# Substitutions in a nanobody designed against a Microviridae nonstructural protein

The starting design is a nanobody (VHH) that meets its target, a nonstructural protein from unclassified Microviridae, through its CDR2 and CDR3 loops.

Target sequence, possibly a single domain: MRKIVTTIHDAKSEMYLNPVCGRTKGQAIREFQQEANNPESQLNKYPEDFTLFELGEYDDITGMMHPHKTPKPIGKALEFLTREQ

Starting nanobody: QVQLQESGGGLVMTGGSLRLSCAVSGRTSDINVFAWFRQAPGKEREFVSGMNDLIGITYSADSVKDRFTISRDKTKNTVYLQMNSLKPEDTAVYYCAADSQRYRFSFSSPSNYAYWGQGTQVTVSS

Numbering is sequential along each chain. In CDR2, L54, I55 and I57 lie against a target loop carrying L17, N18 and V20. In CDR3, Y103 and F105 reach hydrophobic target residues, R102 and R104 form salt bridges with target E31 and E35, respectively, and S106 and N112 add hydrogen bonds. All structures and binding effects are computed rather than measured, and may be mistaken.

## 1. S106T

Binder S106 hydrogen-bonds to target E35 and N38 and rests against E40 and S41. With threonine here, the mutant ranks far worse than the starting design. No reliable binding pose emerges, suggesting that the added methyl group crowds a closely fitted polar site.

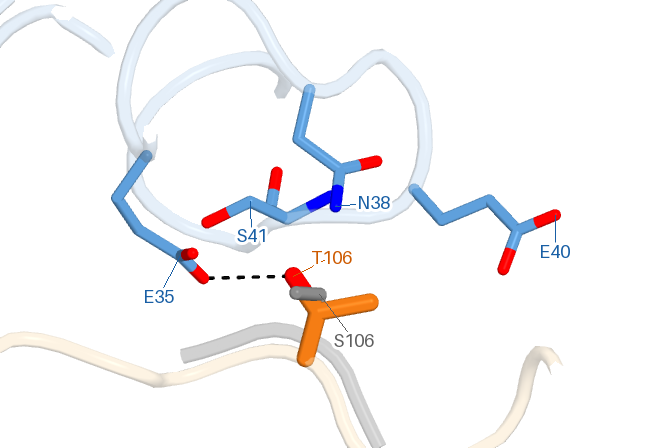
S106T beside target E35, N38, E40 and S41, with the old side chain gray, the new one orange and target residues blue. Dashes in these pictures mark polar contacts in a single prediction; the discussion ignores those that don't recur across predictions.

## 2. Y103L

Binder Y103 sits among target I8, A28, E31, F32 and L52 and hydrogen-bonds to T6. Leucine brings a large predicted loss. The nanobody's placement becomes uncertain, plausibly because leucine lacks both the ring that fills this pocket and the hydroxyl that reaches T6.

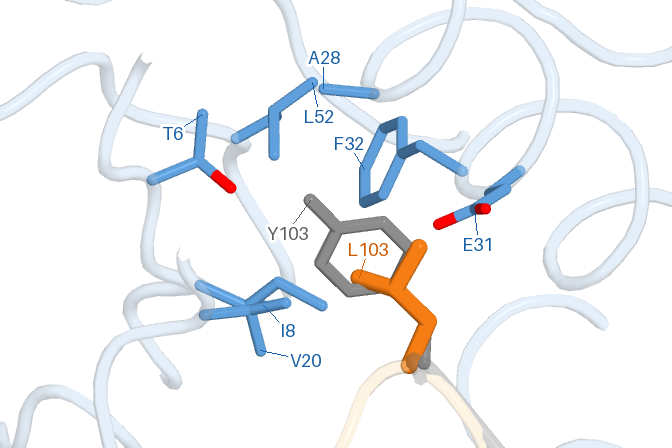
Y103L among target T6, I8, A28, E31, F32 and L52.

## 3. S106K

Lysine replaces the serine that bonds to target E35 and N38, bringing a positive charge near E35 and E40. The mutant scores far below the starting design. It has no dependable pose, so any charge attraction seems insufficient to replace serine's compact fit.

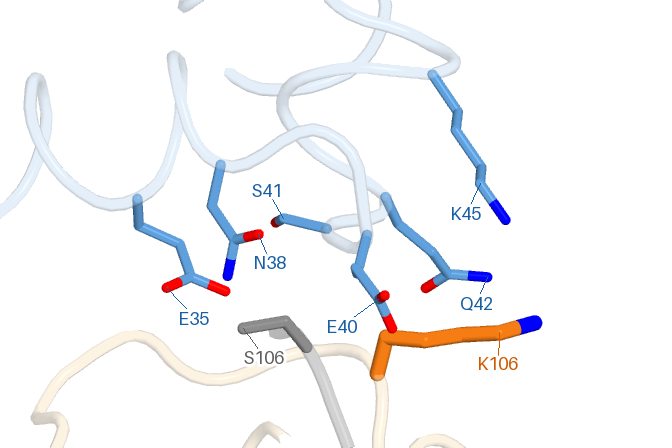
S106K with target E35, N38, E40, S41, Q42 and K45.

## 4. F105M

Binder F105 contacts target I8, L17, E35, Q42, L43 and F50, and its backbone hydrogen-bonds to E35 and Q42. The methionine mutant ranks better and becomes the current lead, so F105M is carried forward.

M105 keeps the backbone bonds and lies against Q42, L43 and F50. Binder Q101 and R102 now press against target E31, although R102 also approaches the similarly charged target R23. A flexible hydrophobic side chain may let the loop settle more favorably than the rigid ring does.

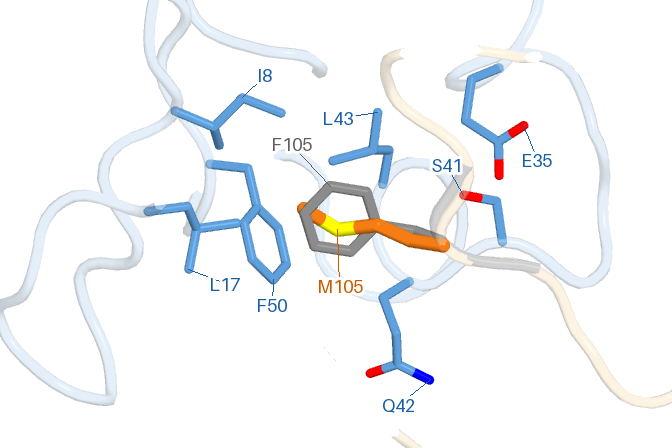
F105M among target I8, L17, E35, Q42, L43 and F50.

## 5. S106R

Arginine takes the place of S106, which still bonds to target E35 and N38 in the current lead. The result is a predicted loss. R106 keeps the backbone bond and forms a salt bridge with E35, but the hydrogen bond to N38 disappears, and binder Q101 leaves target E31. The new charge pair apparently does not repay the cost of accommodating a long side chain.

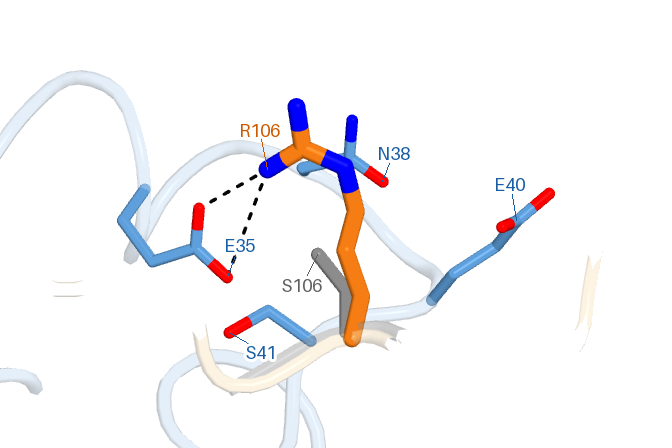
S106R beside target E35, N38, E40 and S41.

## 6. L54H and S109G

Binder L54 leans on target V20, while the backbone of binder S109 hydrogen-bonds to target E40. With histidine and glycine at these positions, the mutant scores below the current lead. H54 only grazes target N18, P19 and V20, whereas G109 retains the bond. Poorer hydrophobic packing or a looser CDR3 could be responsible.

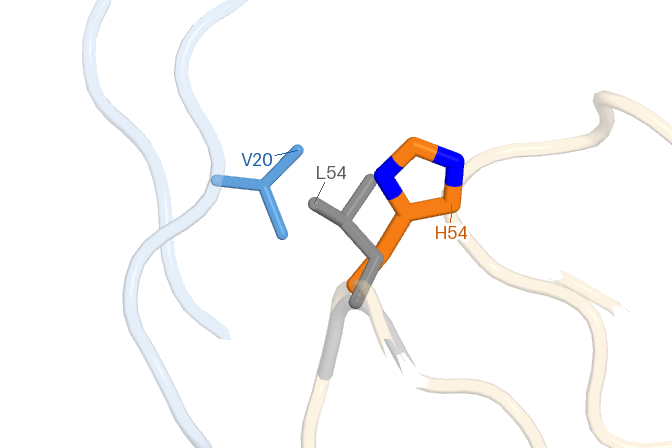
L54H next to target V20.

## 7. R104H

Binder R104 forms a salt bridge with target E35. Histidine in its place ranks far worse. H104 hardly reaches E35, and binder Q101 loses its packing against target E31. Histidine is probably too short, and too seldom charged, to sustain the bridge.

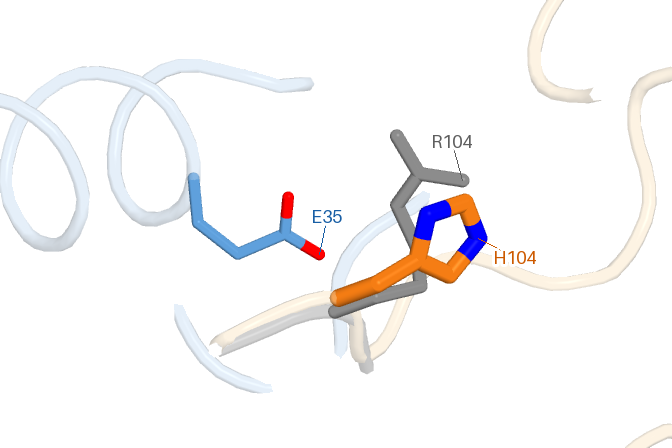
R104H next to target E35.

## 8. Q101R and S109D

Binder Q101 lies against target E31 and hydrogen-bonds to its backbone, and binder S109 bonds to target E40. Introducing arginine and aspartate gives a predicted loss. R101 finds no lasting partner, and D109 loses the bond to E40. Repulsion between D109 and E40 may contribute, but the paired substitutions leave the cause open.

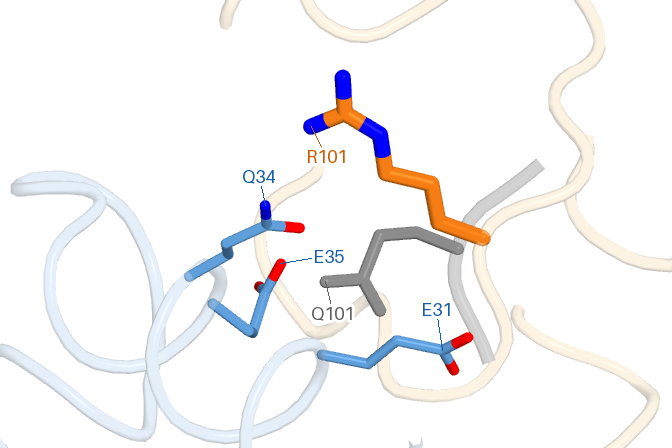
Q101R near target E31, Q34 and E35.

## 9. M105L and N112Q

Leucine replaces M105, which nestles against target Q42, L43 and F50, and glutamine replaces N112, which hydrogen-bonds to target N38 and E40. This mutant scores far below the current lead. The complex cannot be modelled with confidence. Leucine's branching or glutamine's extra length could spoil the fit, though no contacts are available to decide.

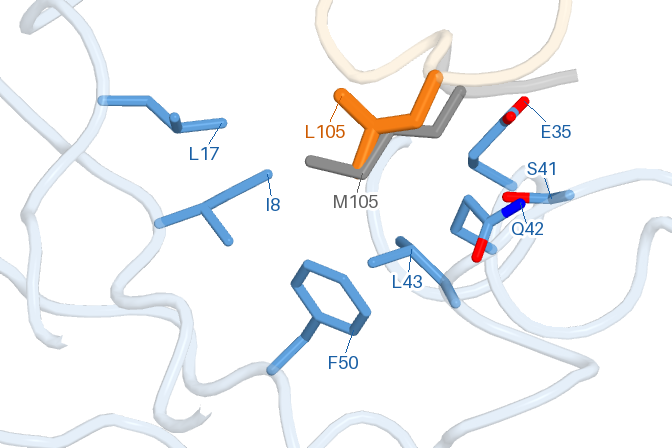
M105L among target I8, L17, E35, Q42, L43 and F50.

## 10. I55R and G56P

Binder I55 rests on target L17 and shares a backbone hydrogen bond with N18, which binder G56 lightly brushes. A large predicted loss follows their replacement by arginine and proline. No convincing pose remains. Arginine puts charge at a hydrophobic contact and proline constrains the backbone, so either might disrupt the pairing of CDR2 with the target loop.

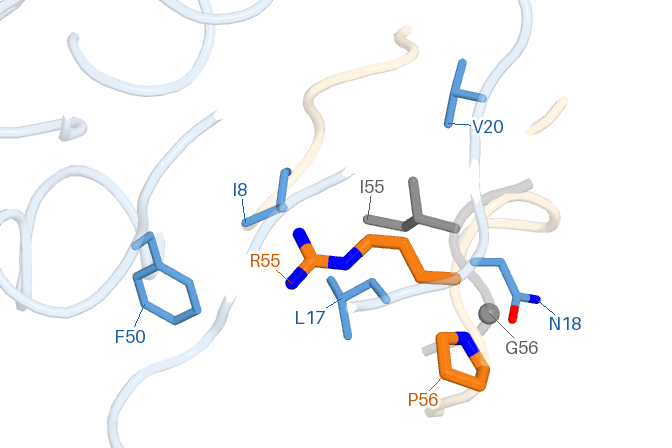
I55R and G56P, laid onto the earlier design's pose, near target L17, N18 and V20.

## 11. S106I

Isoleucine puts a branched hydrocarbon where S106 bonds to target E35 and N38. The mutant ranks far worse than the current lead. Its binding pose is unresolved, as with threonine and lysine. Every replacement tried here is larger than serine and scores below it, which suggests a need for a small hydrogen-bonding residue.

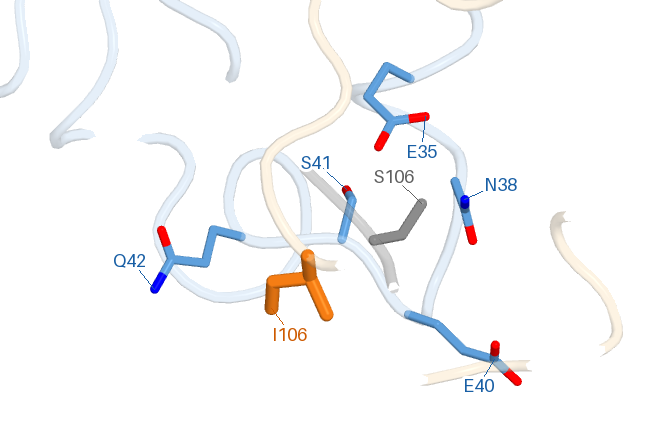
S106I with target E35, N38, E40, S41 and Q42.

## 12. L54Y and Y103F

Tyrosine replaces L54 against target V20, while phenylalanine removes the Y103 hydroxyl that bonds to target T6. Together they score far below the current lead. F103 stays in the pocket without the T6 bond, Y54 merely skims target N18, P19 and V20, and binder Q101 loses its packing against target E31. The hydroxyl may matter, but its effect cannot be separated from that of L54Y.

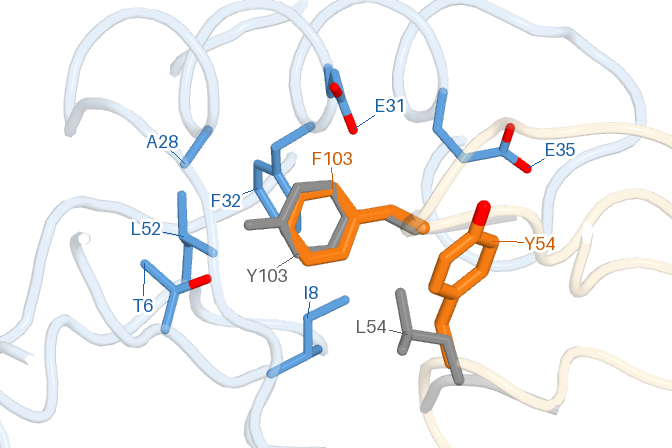
Y103F, made together with L54Y, with target T6, I8, A28, E31, F32 and L52.

## 13. G56T and M105T

Threonine replaces both G56, at the edge of target N18, and M105, which contacts target Q42, L43 and F50 and bonds to E35 and Q42. The predicted loss is large. T56 gains a hydrogen bond to N18, but binder I55 loses its own. T105 makes only faint contacts, and the backbone bonds from positions 105 and 106 to E35 vanish, as does that to Q42. Both loops appear to shift, and new contacts with target E35 and E40 do not compensate.

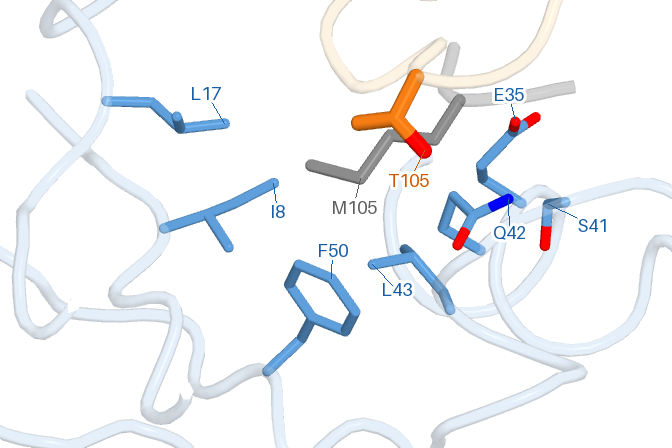
M105T among target L17, E35, Q42, L43 and F50.

## 14. L54V and N112I

Valine shortens L54 beside target V20, and isoleucine replaces N112, the hydrogen-bond partner of target N38 and E40. The pair ranks far worse. V54 still meets V20, whereas I112 has no stable contact. The lost polar bonds are the likelier cause, although neither substitution is tested alone.

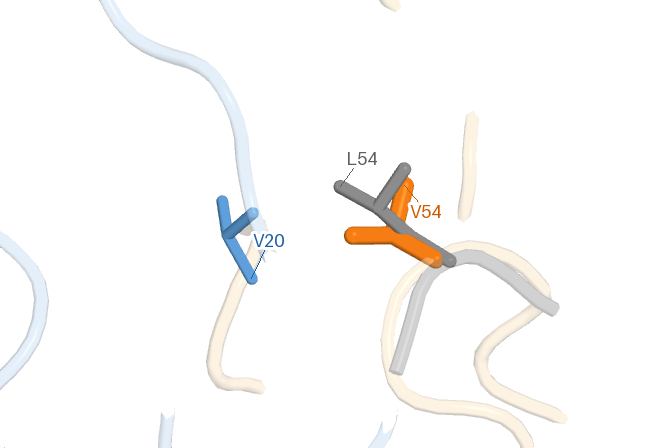
L54V next to target V20.

## 15. R104M

Methionine offers a long, neutral side chain where R104 pairs with target E35. It scores below the current lead. M104 scarcely contacts E35, while binder Q101 and R102 lose contact with target E31 and V20, respectively. As with histidine, the missing salt bridge is a likely reason.

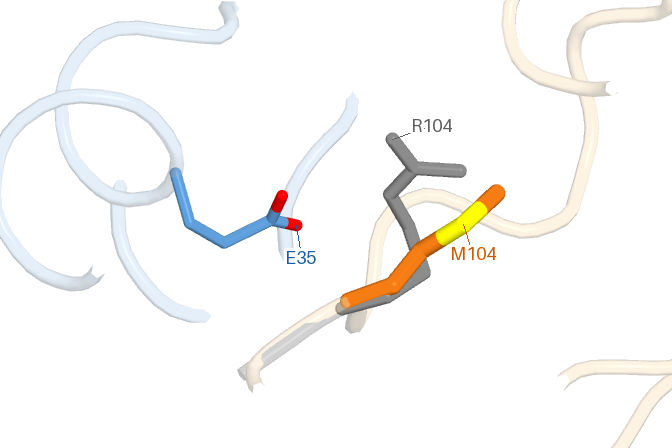
R104M next to target E35.

## 16. R102P and S108T

Binder R102 lies against target V20 and E31, hydrogen-bonds to E31 and the C21 backbone, and sits near the positive R23. Binder S108 has only a glancing contact with target E40. With proline and threonine, the mutant ranks better and becomes the current lead.

P102 rests against target R23 and E31, and T108 makes no persistent contact. Binder Q101 gains a hydrogen bond to target Q34, while S109 loses its bond to E40. Proline may relieve charge repulsion and stiffen the loop, but S108T could also contribute.

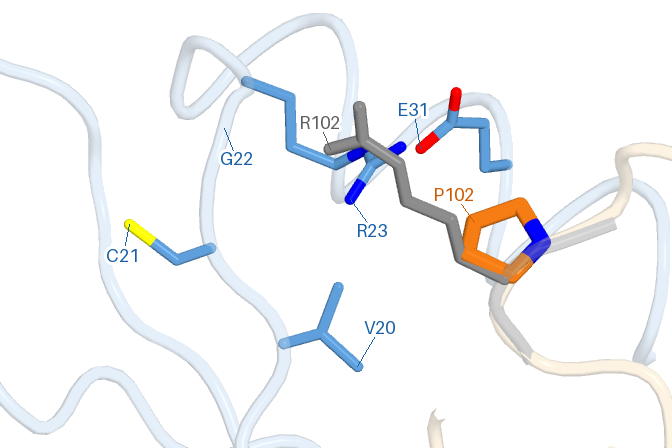
R102P beside target V20, C21, G22, R23 and E31.

## The resulting design and the target's preferences

The best design overall carries F105M, R102P and S108T. It ranks far better than the starting design, and its interface is predicted with confidence.

Final nanobody: QVQLQESGGGLVMTGGSLRLSCAVSGRTSDINVFAWFRQAPGKEREFVSGMNDLIGITYSADSVKDRFTISRDKTKNTVYLQMNSLKPEDTAVYYCAADSQPYRMSFTSPSNYAYWGQGTQVTVSS

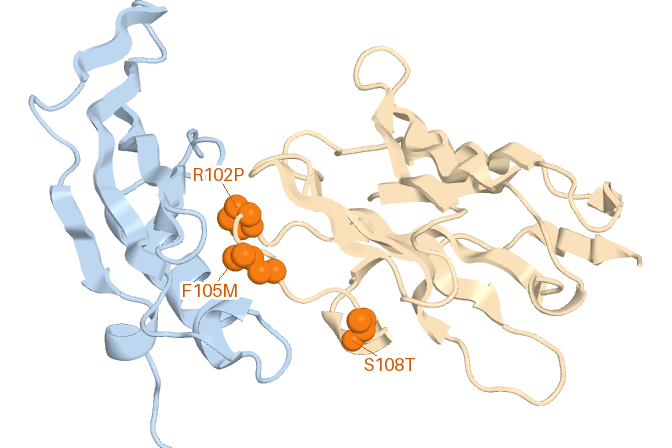
The whole final complex, with the target pale blue, the binder pale orange and the side chains that differ from the start as orange spheres.

The predictions favor an interface built around binder positions 103 to 106. They prefer tyrosine at 103 to fill the hydrophobic pocket and reach target T6, and arginine at 104 to pair with target E35. Flexible, hydrophobic methionine suits 105, against target L43 and F50, and small, polar serine suits 106, beside target E35 and N38.

The supporting positions are less certain because their evidence comes from paired substitutions. There the predictions favor aliphatic L54 and I55 against target V20 and L17, glycine at 56, hydrogen-bonding amides at 101 and 112, and proline at 102 together with threonine at 108. They argue against enlarging S106, removing the ring at 103 or the charge at 104, and making substitutions that break the backbone hydrogen bonds to target N18, E35 and Q42.